The starting design is an 85-residue minibinder with three helices, and its target is the transcriptional regulator MraZ from Actinomycetota. Nothing here was measured experimentally: the structures and the effects on binding are all computational predictions.

Target sequence: MFVGEYQHTLDSKGRLILPSAFREPLEKGLVITVSQDRCLKVHPRADWQRVLEGLRELRSTDEQQRKFLRVMTSQAHLDELDKQGRITIPGRLREYALLQRDVAVVGADSAIELWDAERWASYRDESMSEFAAIDTPLGEGVF

Starting design: SPPPGSPAGRAEARRESRHRRLGRRAHEAFFRILANGGKREAMQRFLDVAEAALRRYEREEGEGARLFLDVLRGQISIMRELLAR

The predicted pose of the binder on its target:
């Protein structure tokens, strides 16, 4: 379970120290993936492996399923925490997420999200708008 | 597209933001369910919510809506197939 919000900095080699609170679930390996929000997600490797195992039973002829699986696997980057609790974010992923120097490290329950700090601040302000919540009818399920 | 600063442009921006937030939540739930072993009750609950969201938003226009709906349809298709096994 990843909860809370922190801000850390990338070093010159693209390394990012993770908050100590977030390290234990990642100690046996992790996966960095992309998100539609132009942020990165960090998953425990065991969780990633279970998801892929569950998807292995899908039929290869369904185009939407094949496209989804290809995006998941081709965008994934396997890593491990180093002894200082850092991950190394490849340049292509830093470019995708528009990461500069200051990175918001955000707990999202089953994963961590990595955002450019300025873009995260803007996203958070927009998300605090109560009017976006008004468009969700009472009684509909929530993911 | 309406001008970004107009009332219509601001309404469109709020819809695009909502689609991104809903898409993120759907992806998080999808991944969590499968990471936890794909329990059938959790998958069925995901389908119920996802199909309701599809019906609610399927006629919305715009690039953000299309991306959200395309991903959601893929997730629904996957969960339906896994439940059928």
């Amino acid at each position: 379970m990843f909860v809370g919000e922190y801000q850390h900095t990338l070093d010159s080699k693209g390394r990012l120290i993770l908050p100590s609170a977030f390290r234990e679930p990642l100690e046996k390996g992790l996966v960095i993936t992309v998100s539609q929000d132009r942020c990165l997600k960090v998953h425990p490797r065991a969780d990633w492996q279970r998801v892929l195992e569950g998807l292995r039973e899908l039929r290869s002829t369904d185009e939407q399923q094949r496209k989804f699986l290809r995006v998941m696997t081709s965008q994934a980057h396997l890593d491990e925490l180093d002894k200082q609790g850092r991950i190394t974010i490849p340049g292509r992923l830093r470019e995708y997420a528009l990461l500069q120097r200051d990175v918001a490290v955000v707990g999202a329950d089953s994963a961590i999200e990595l955002w450019d700090a300025e873009r995260w601040a803007s996203y958070r302000d927009e998300s605090m708008s109560e009017f976006a919540a008004i468009d969700t009818p009472l009684g509909e399920g929530v993911f | 597209s309406p001008p970004p600063g107009s009332p219509a442009g601001r309404a469109e921006a709020r819809r695009e933001s909502r689609h991104r937030r809903l898409g993120r939540r759907a992806h998080e739930a999808f991944f969590r369910i499968l990471a936890n072993g794909g329990k059938r009750e959790a998958m069925q609950r995901f389908l119920d919510v996802a199909e309701a969201a599809l019906r609610r938003y399927e006629r919305e226009e715009g690039e953000g809506a299309r991306l959200f709906l395309d991903v959601l349809r893929g997730q629904i298709s996957i969960m339906r197939e896994l439940l059928a096994r």

Helix 1 of the binder has a charged stretch, where Arg24 and Glu28 pair with the target's Asp37 and Lys41, followed by a hydrophobic stretch, where Phe30, Phe31 and Leu34 cover target residues including Trp48, Val51, Leu55 and Phe68. Helices 1 and 2 together cradle the target's terminal Phe143. Helix 3 runs from the target's Gln36 to its loop around Leu58. Each design below is one mutation away from the incumbent, the best design so far, and is compared with it.

According to the prediction, L34F makes the binder no better or worse at holding the target. Leu34 in helix 1 rests on the target's Val51 and Leu55. Phenylalanine keeps both contacts and also reaches the target's Gly54, but the extra contact brings no clear gain, so the starting design remains the incumbent.

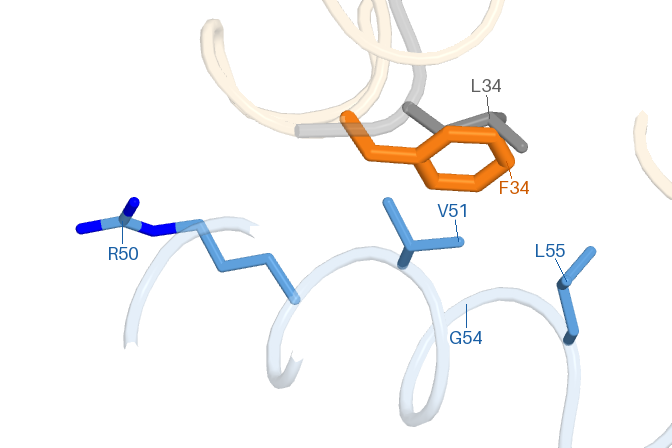
L34F, with the old side chain in gray, the new one in orange, and target residues Arg50, Val51, Gly54 and Leu55 in blue. The close-ups each come from a single predicted structure, whose polar contacts are dashed; the description keeps to bonds found in a majority of the models.

The computed verdict on R18S is that it is inconsequential. Neither arginine nor serine keeps a steady contact with the target from this helix 1 position, which probably explains why the charge is dispensable.

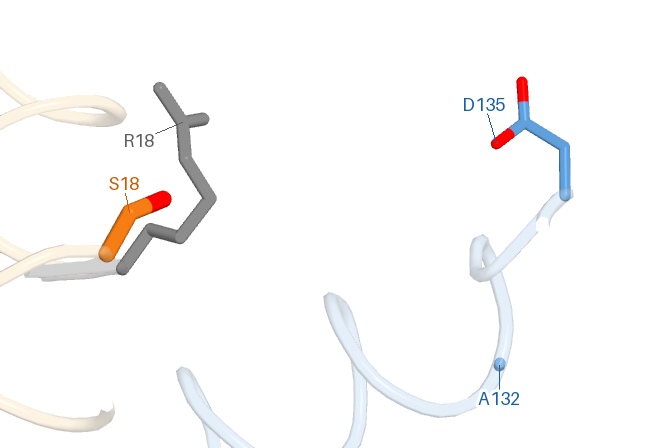
R18S, shown with the target's Ala132 and Asp135.

The R25A design, set against the incumbent, is predicted to be an equivalent binder. Arg25 in helix 1 lies against the target's Phe143, and alanine does too. The part of the side chain nearest the backbone seems to be enough for this contact.

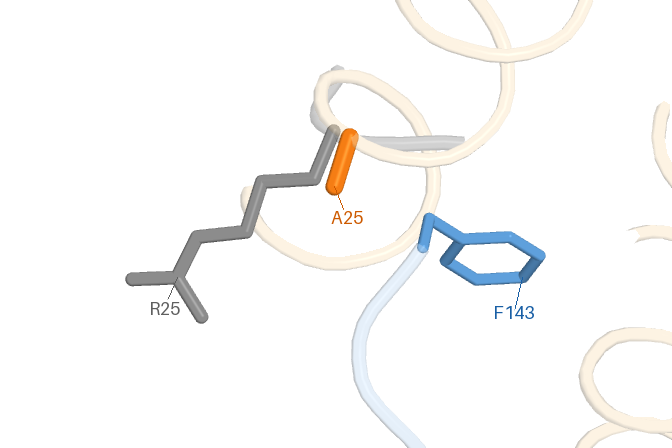
R25A, shown with the target's Phe143.

E28D is expected to strengthen the complex with the target, and this design becomes the incumbent. In helix 1, either acid forms a salt bridge with the target's Lys41 while sitting near the like charge of its Glu113. Elsewhere, the binder's Phe31 gains a contact with the target's Met72, while the binder's Arg20 and Arg32 lose salt bridges to target Glu126 and Asp109. Aspartate is one methylene shorter and may fit the site more comfortably, but the contacts do not clearly explain the gain.

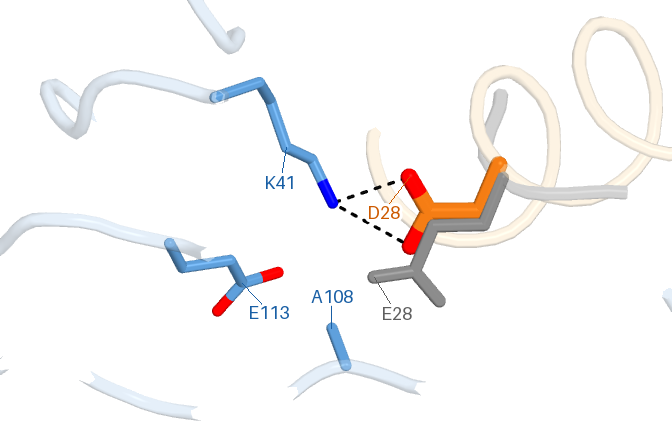
E28D, shown with the target's Lys41, Ala108 and Glu113.

With Q75R, predicted binding weakens sharply. Gln75 in helix 3 lies against the target's Phe68. The variant cannot be placed reliably on the target, so its contacts are unknown, but a longer, charged side chain may be hard to accommodate at this packed site.

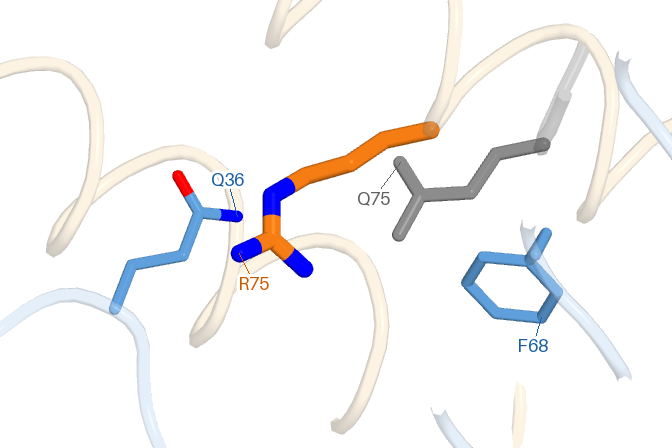
Q75R laid onto the earlier design's pose, with the target's Gln36 and Phe68.

The prediction is that R24S makes the binder far better at holding the target, so it joins E28D in the incumbent. Arg24 in helix 1 looks well connected, with salt bridges to the target's Asp37 and Glu113 and a hydrogen bond to its Tyr123, but it also sits near the target's positive Lys41. Serine instead hydrogen-bonds to the target's Ser35 and Asp37. A small hydroxyl group probably satisfies this polar site without the crowding or repulsion, so even a residue with good salt bridges can be worth replacing.

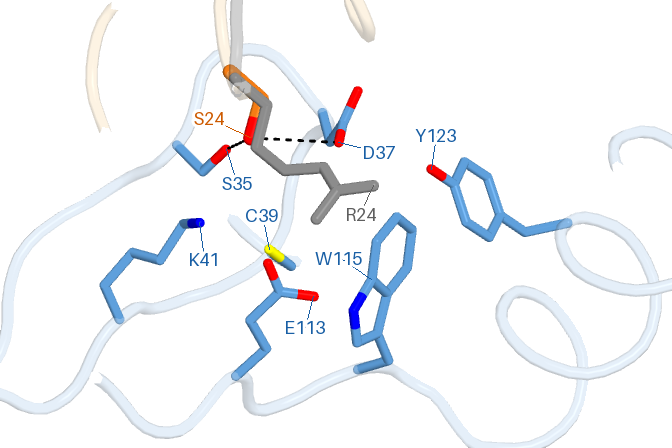
R24S, shown with target residues including Ser35, Asp37, Lys41, Glu113 and Tyr123.

For R14V, the modelled verdict is neutral. Arg14, early in helix 1, only grazes the target's Glu126, and valine only grazes its Glu130. The position seems too peripheral for charge to matter much.

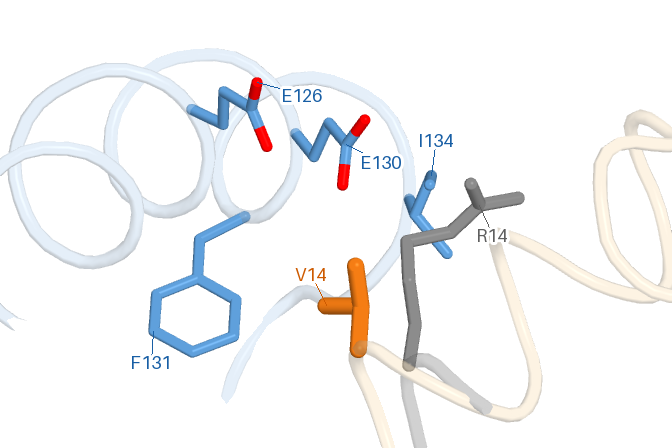
R14V, shown with the target's Glu126, Glu130, Phe131 and Ile134.

Compared with the incumbent, the F68D design is predicted to be a far weaker binder. The binder's own Phe68, in helix 3, hardly reaches the target's Gln36. Aspartate makes fuller contact with that residue, but the binder's Leu67 loses its contact there, and the binder's His27 comes away from the target's Phe68. The lost ring may support the binder's fold, a job that a small charged group would do poorly.

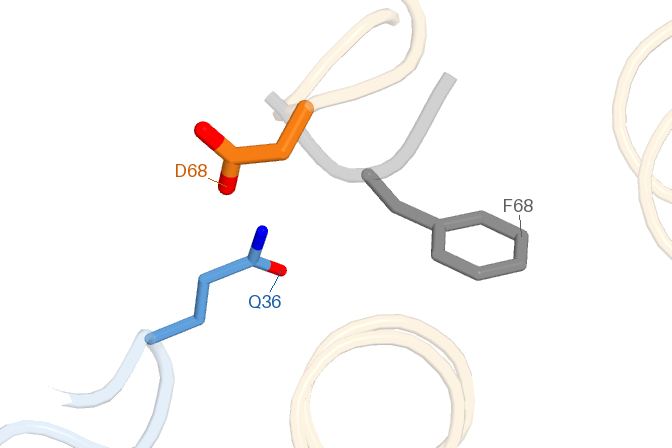
The binder's F68D mutation, shown with the target's Gln36.

L34W is expected to weaken the complex greatly. Leucine's contacts with the target's Val51 and Leu55 give way to a model with no dependable binding arrangement. Since phenylalanine is tolerated here in the starting design, the likely problem is the larger size or different shape of tryptophan's double ring.

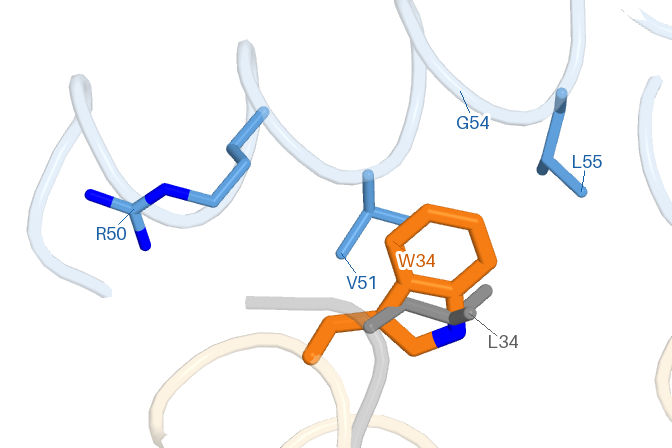
L34W, shown with the target's Arg50, Val51, Gly54 and Leu55.

With V71S, computed binding improves, and the mutation is carried forward with E28D and R24S. Val71 in helix 3 presses against the target's Phe68, whereas serine only brushes that ring and the target's Gln36. Meanwhile, the binder's Arg20 gains a hydrogen bond to the backbone of Gln36, and the backbone of the binder's Leu67 also bonds to Gln36. The smaller side chain may let its neighbours settle around this target loop.

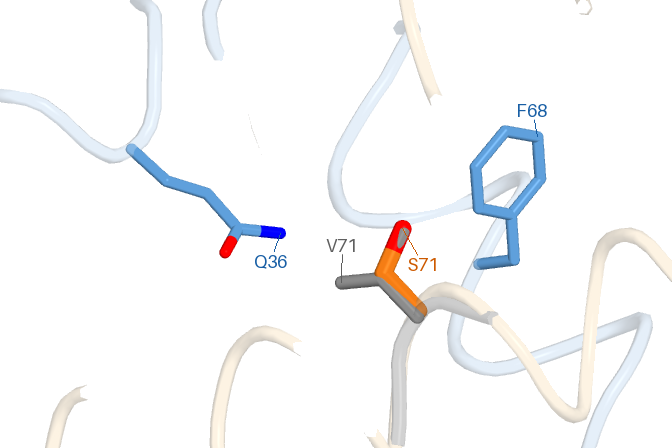
V71S, shown with the target's Gln36 and Phe68.

According to the prediction, R85K leaves the binder's hold on the target about the same. At the binder's C-terminus, both residues hydrogen-bond to the backbone of the target's Glu57, and both lie near its positive Arg59. The swap preserves the favorable interaction and the unfavorable one alike.

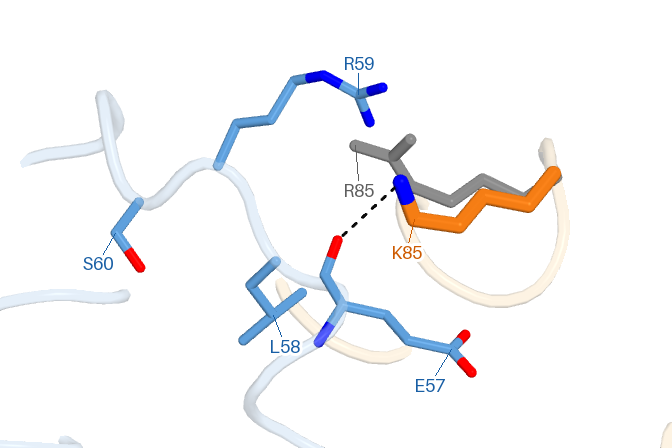
R85K, shown with the target's Glu57, Leu58, Arg59 and Ser60.

The calculation judges V49R inconsequential. Val49 in helix 2 helps cradle the target's Phe143, and arginine keeps that contact. Its hydrocarbon stem can plausibly stand in for valine while its charged tip stays in water.

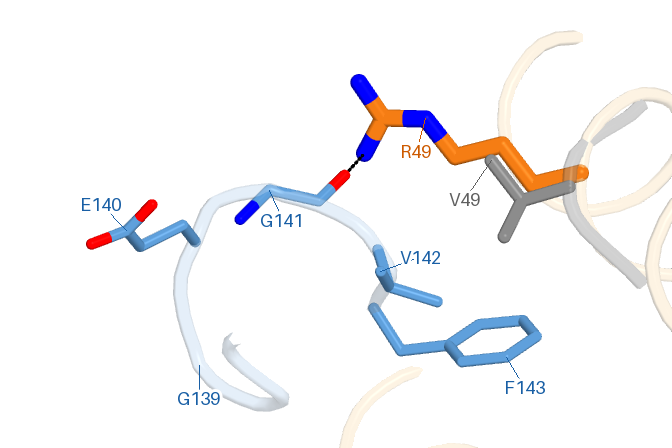
V49R, shown with the target's Gly139 through Phe143.

The R32L design is modelled as binding about as well as the incumbent. Both arginine and leucine only skim the target's Ser110 from helix 1, so there seems to be little to gain or lose.

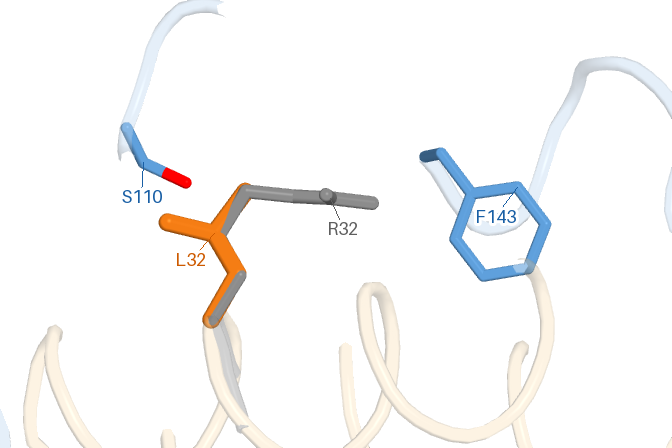
R32L, shown with the target's Ser110 and Phe143.

R14K is expected to leave the strength of the complex unchanged. Arginine's faint contact with the target's Glu126 disappears, and lysine finds no lasting partner. Together with R14V, this suggests that position 14 contributes little.

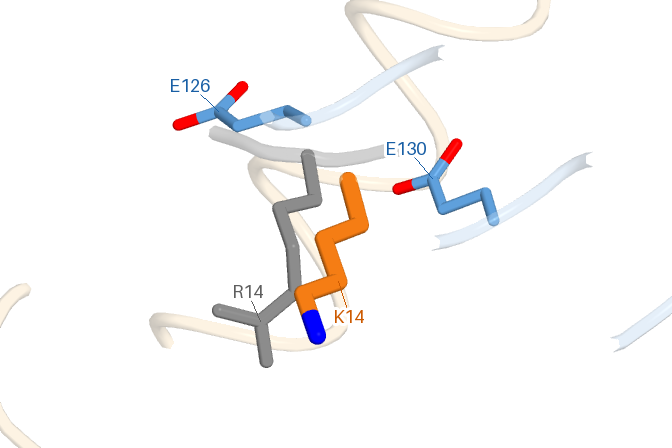
R14K, shown with the target's Glu126 and Glu130.

With R21P, predicted binding weakens. In the incumbent, Arg21 in helix 1 forms a salt bridge with the target's Glu130. Proline lies against the target's Tyr123 instead, and the binder shifts. New backbone hydrogen bonds form to the target's Gln36 and Asp37, but the binder's Arg20 and Ser24 lose their bonds to target Gln36 and Ser35. Proline also lacks the amide hydrogen that a helix relies on, so distortion may add to the cost of the lost charge pair.

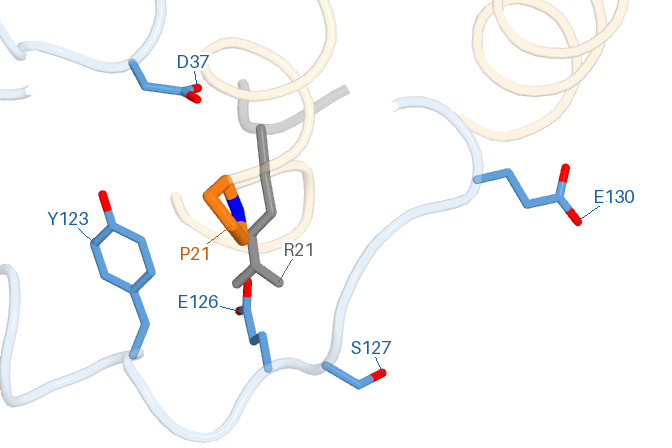
R21P, shown with the target's Asp37, Tyr123, Glu126, Ser127 and Glu130.

The prediction is that R20K makes the binder worse at holding the target. From helix 1, both side chains lie against the target's Gln36 and Asp37, but only arginine hydrogen-bonds to the Gln36 backbone. That bond from its broad guanidinium group apparently outweighs the drawback of sitting near the target's Arg38. Keeping a charge does not guarantee keeping an interaction.

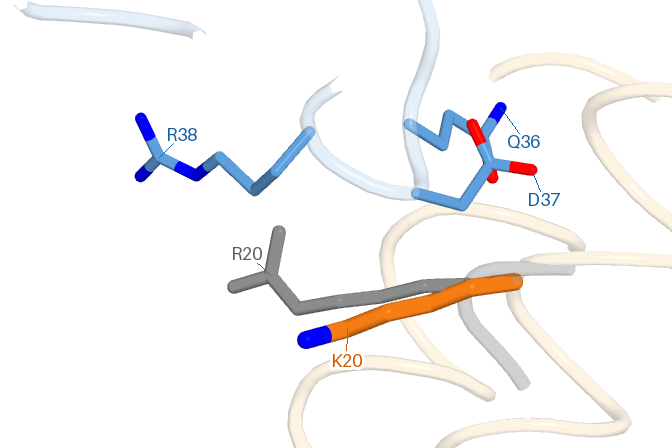
R20K, shown with the target's Gln36, Asp37 and Arg38.

The computed verdict on A35V is strongly detrimental. Ala35 in helix 1 comes close enough to hydrogen-bond through its backbone to the target's Arg50. The valine design has no trustworthy placement to inspect. A branched side chain might block that close approach, and valine also suits helices less well than alanine.

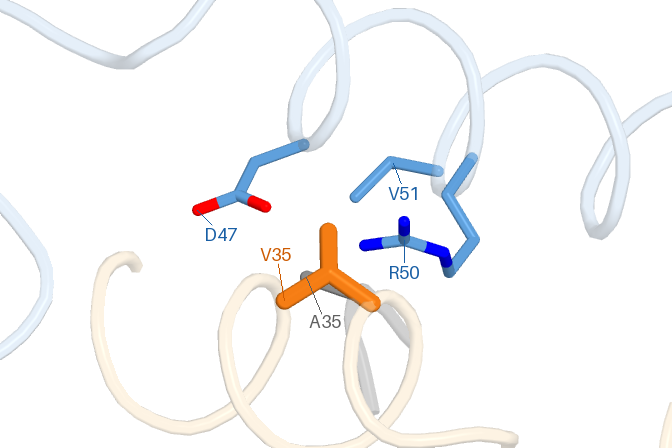
A35V laid onto the earlier design's pose, with the target's Asp47, Arg50 and Val51.

Set against the incumbent, the A84S design is predicted to be an equivalent binder. Neither residue engages the target consistently from the end of helix 3, so the added hydroxyl presumably just meets water.

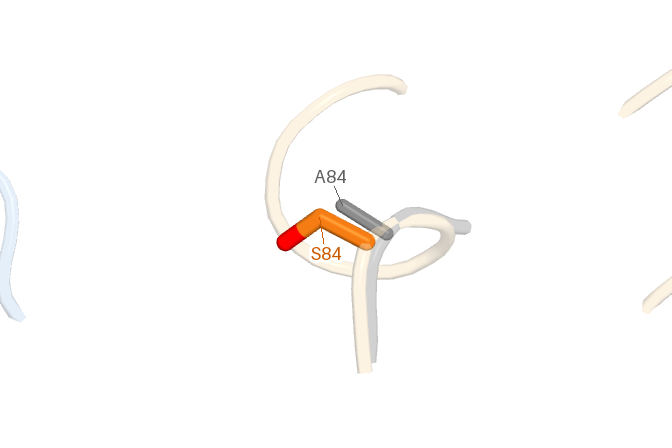
A84S, with no target residue close enough to be drawn.

The best design overall carries E28D, R24S and V71S. It is predicted to bind far better than the starting design, and its interface is modelled with confidence.

Final design: SPPPGSPAGRAEARRESRHRRLGSRAHDAFFRILANGGKREAMQRFLDVAEAALRRYEREEGEGARLFLDSLRGQISIMRELLAR

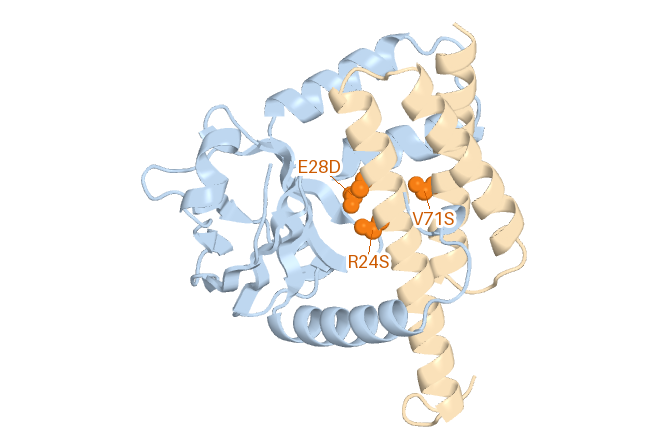
The whole final complex, with the target in pale blue, the binder in pale orange and the side chains that differ from the start as orange spheres.

The predictions favor a binder that combines hydrophobic packing with compact polar residues around the target's Ser35 to Lys41. Binder position 24 does best, of the residues tried, with serine, which in the final model hydrogen-bonds to the target's Ser35, Asp37 and Lys41. Position 28 prefers the shorter acid opposite that lysine, and position 71 prefers serine to valine. Arginine is favored over lysine at 20, where it reaches the target's Gln36 backbone, and over proline at 21, where it pairs with the target's Glu130.

The modelled packing comes from binder Phe31 and Leu34 around the target's Val51, binder Phe30, Gln75 and Ile78 on the target's Phe68, and binder Ala26, Ala29, Phe46, Val49 and Ala50 around the target's Phe143. The binder's Ser77 and Glu81 add hydrogen bonds to the target's Gln65. Most of these positions are not varied here, so their preferences remain untested.

Binder positions 14, 18, 25, 32, 49, 84 and 85 tolerate the substitutions tried, and 34 accepts phenylalanine. The predictions argue most strongly against tryptophan at 34, valine at 35 and arginine at 75, where space appears limited, and against aspartate in place of the binder's Phe68, even though that side chain has little direct contact with the target.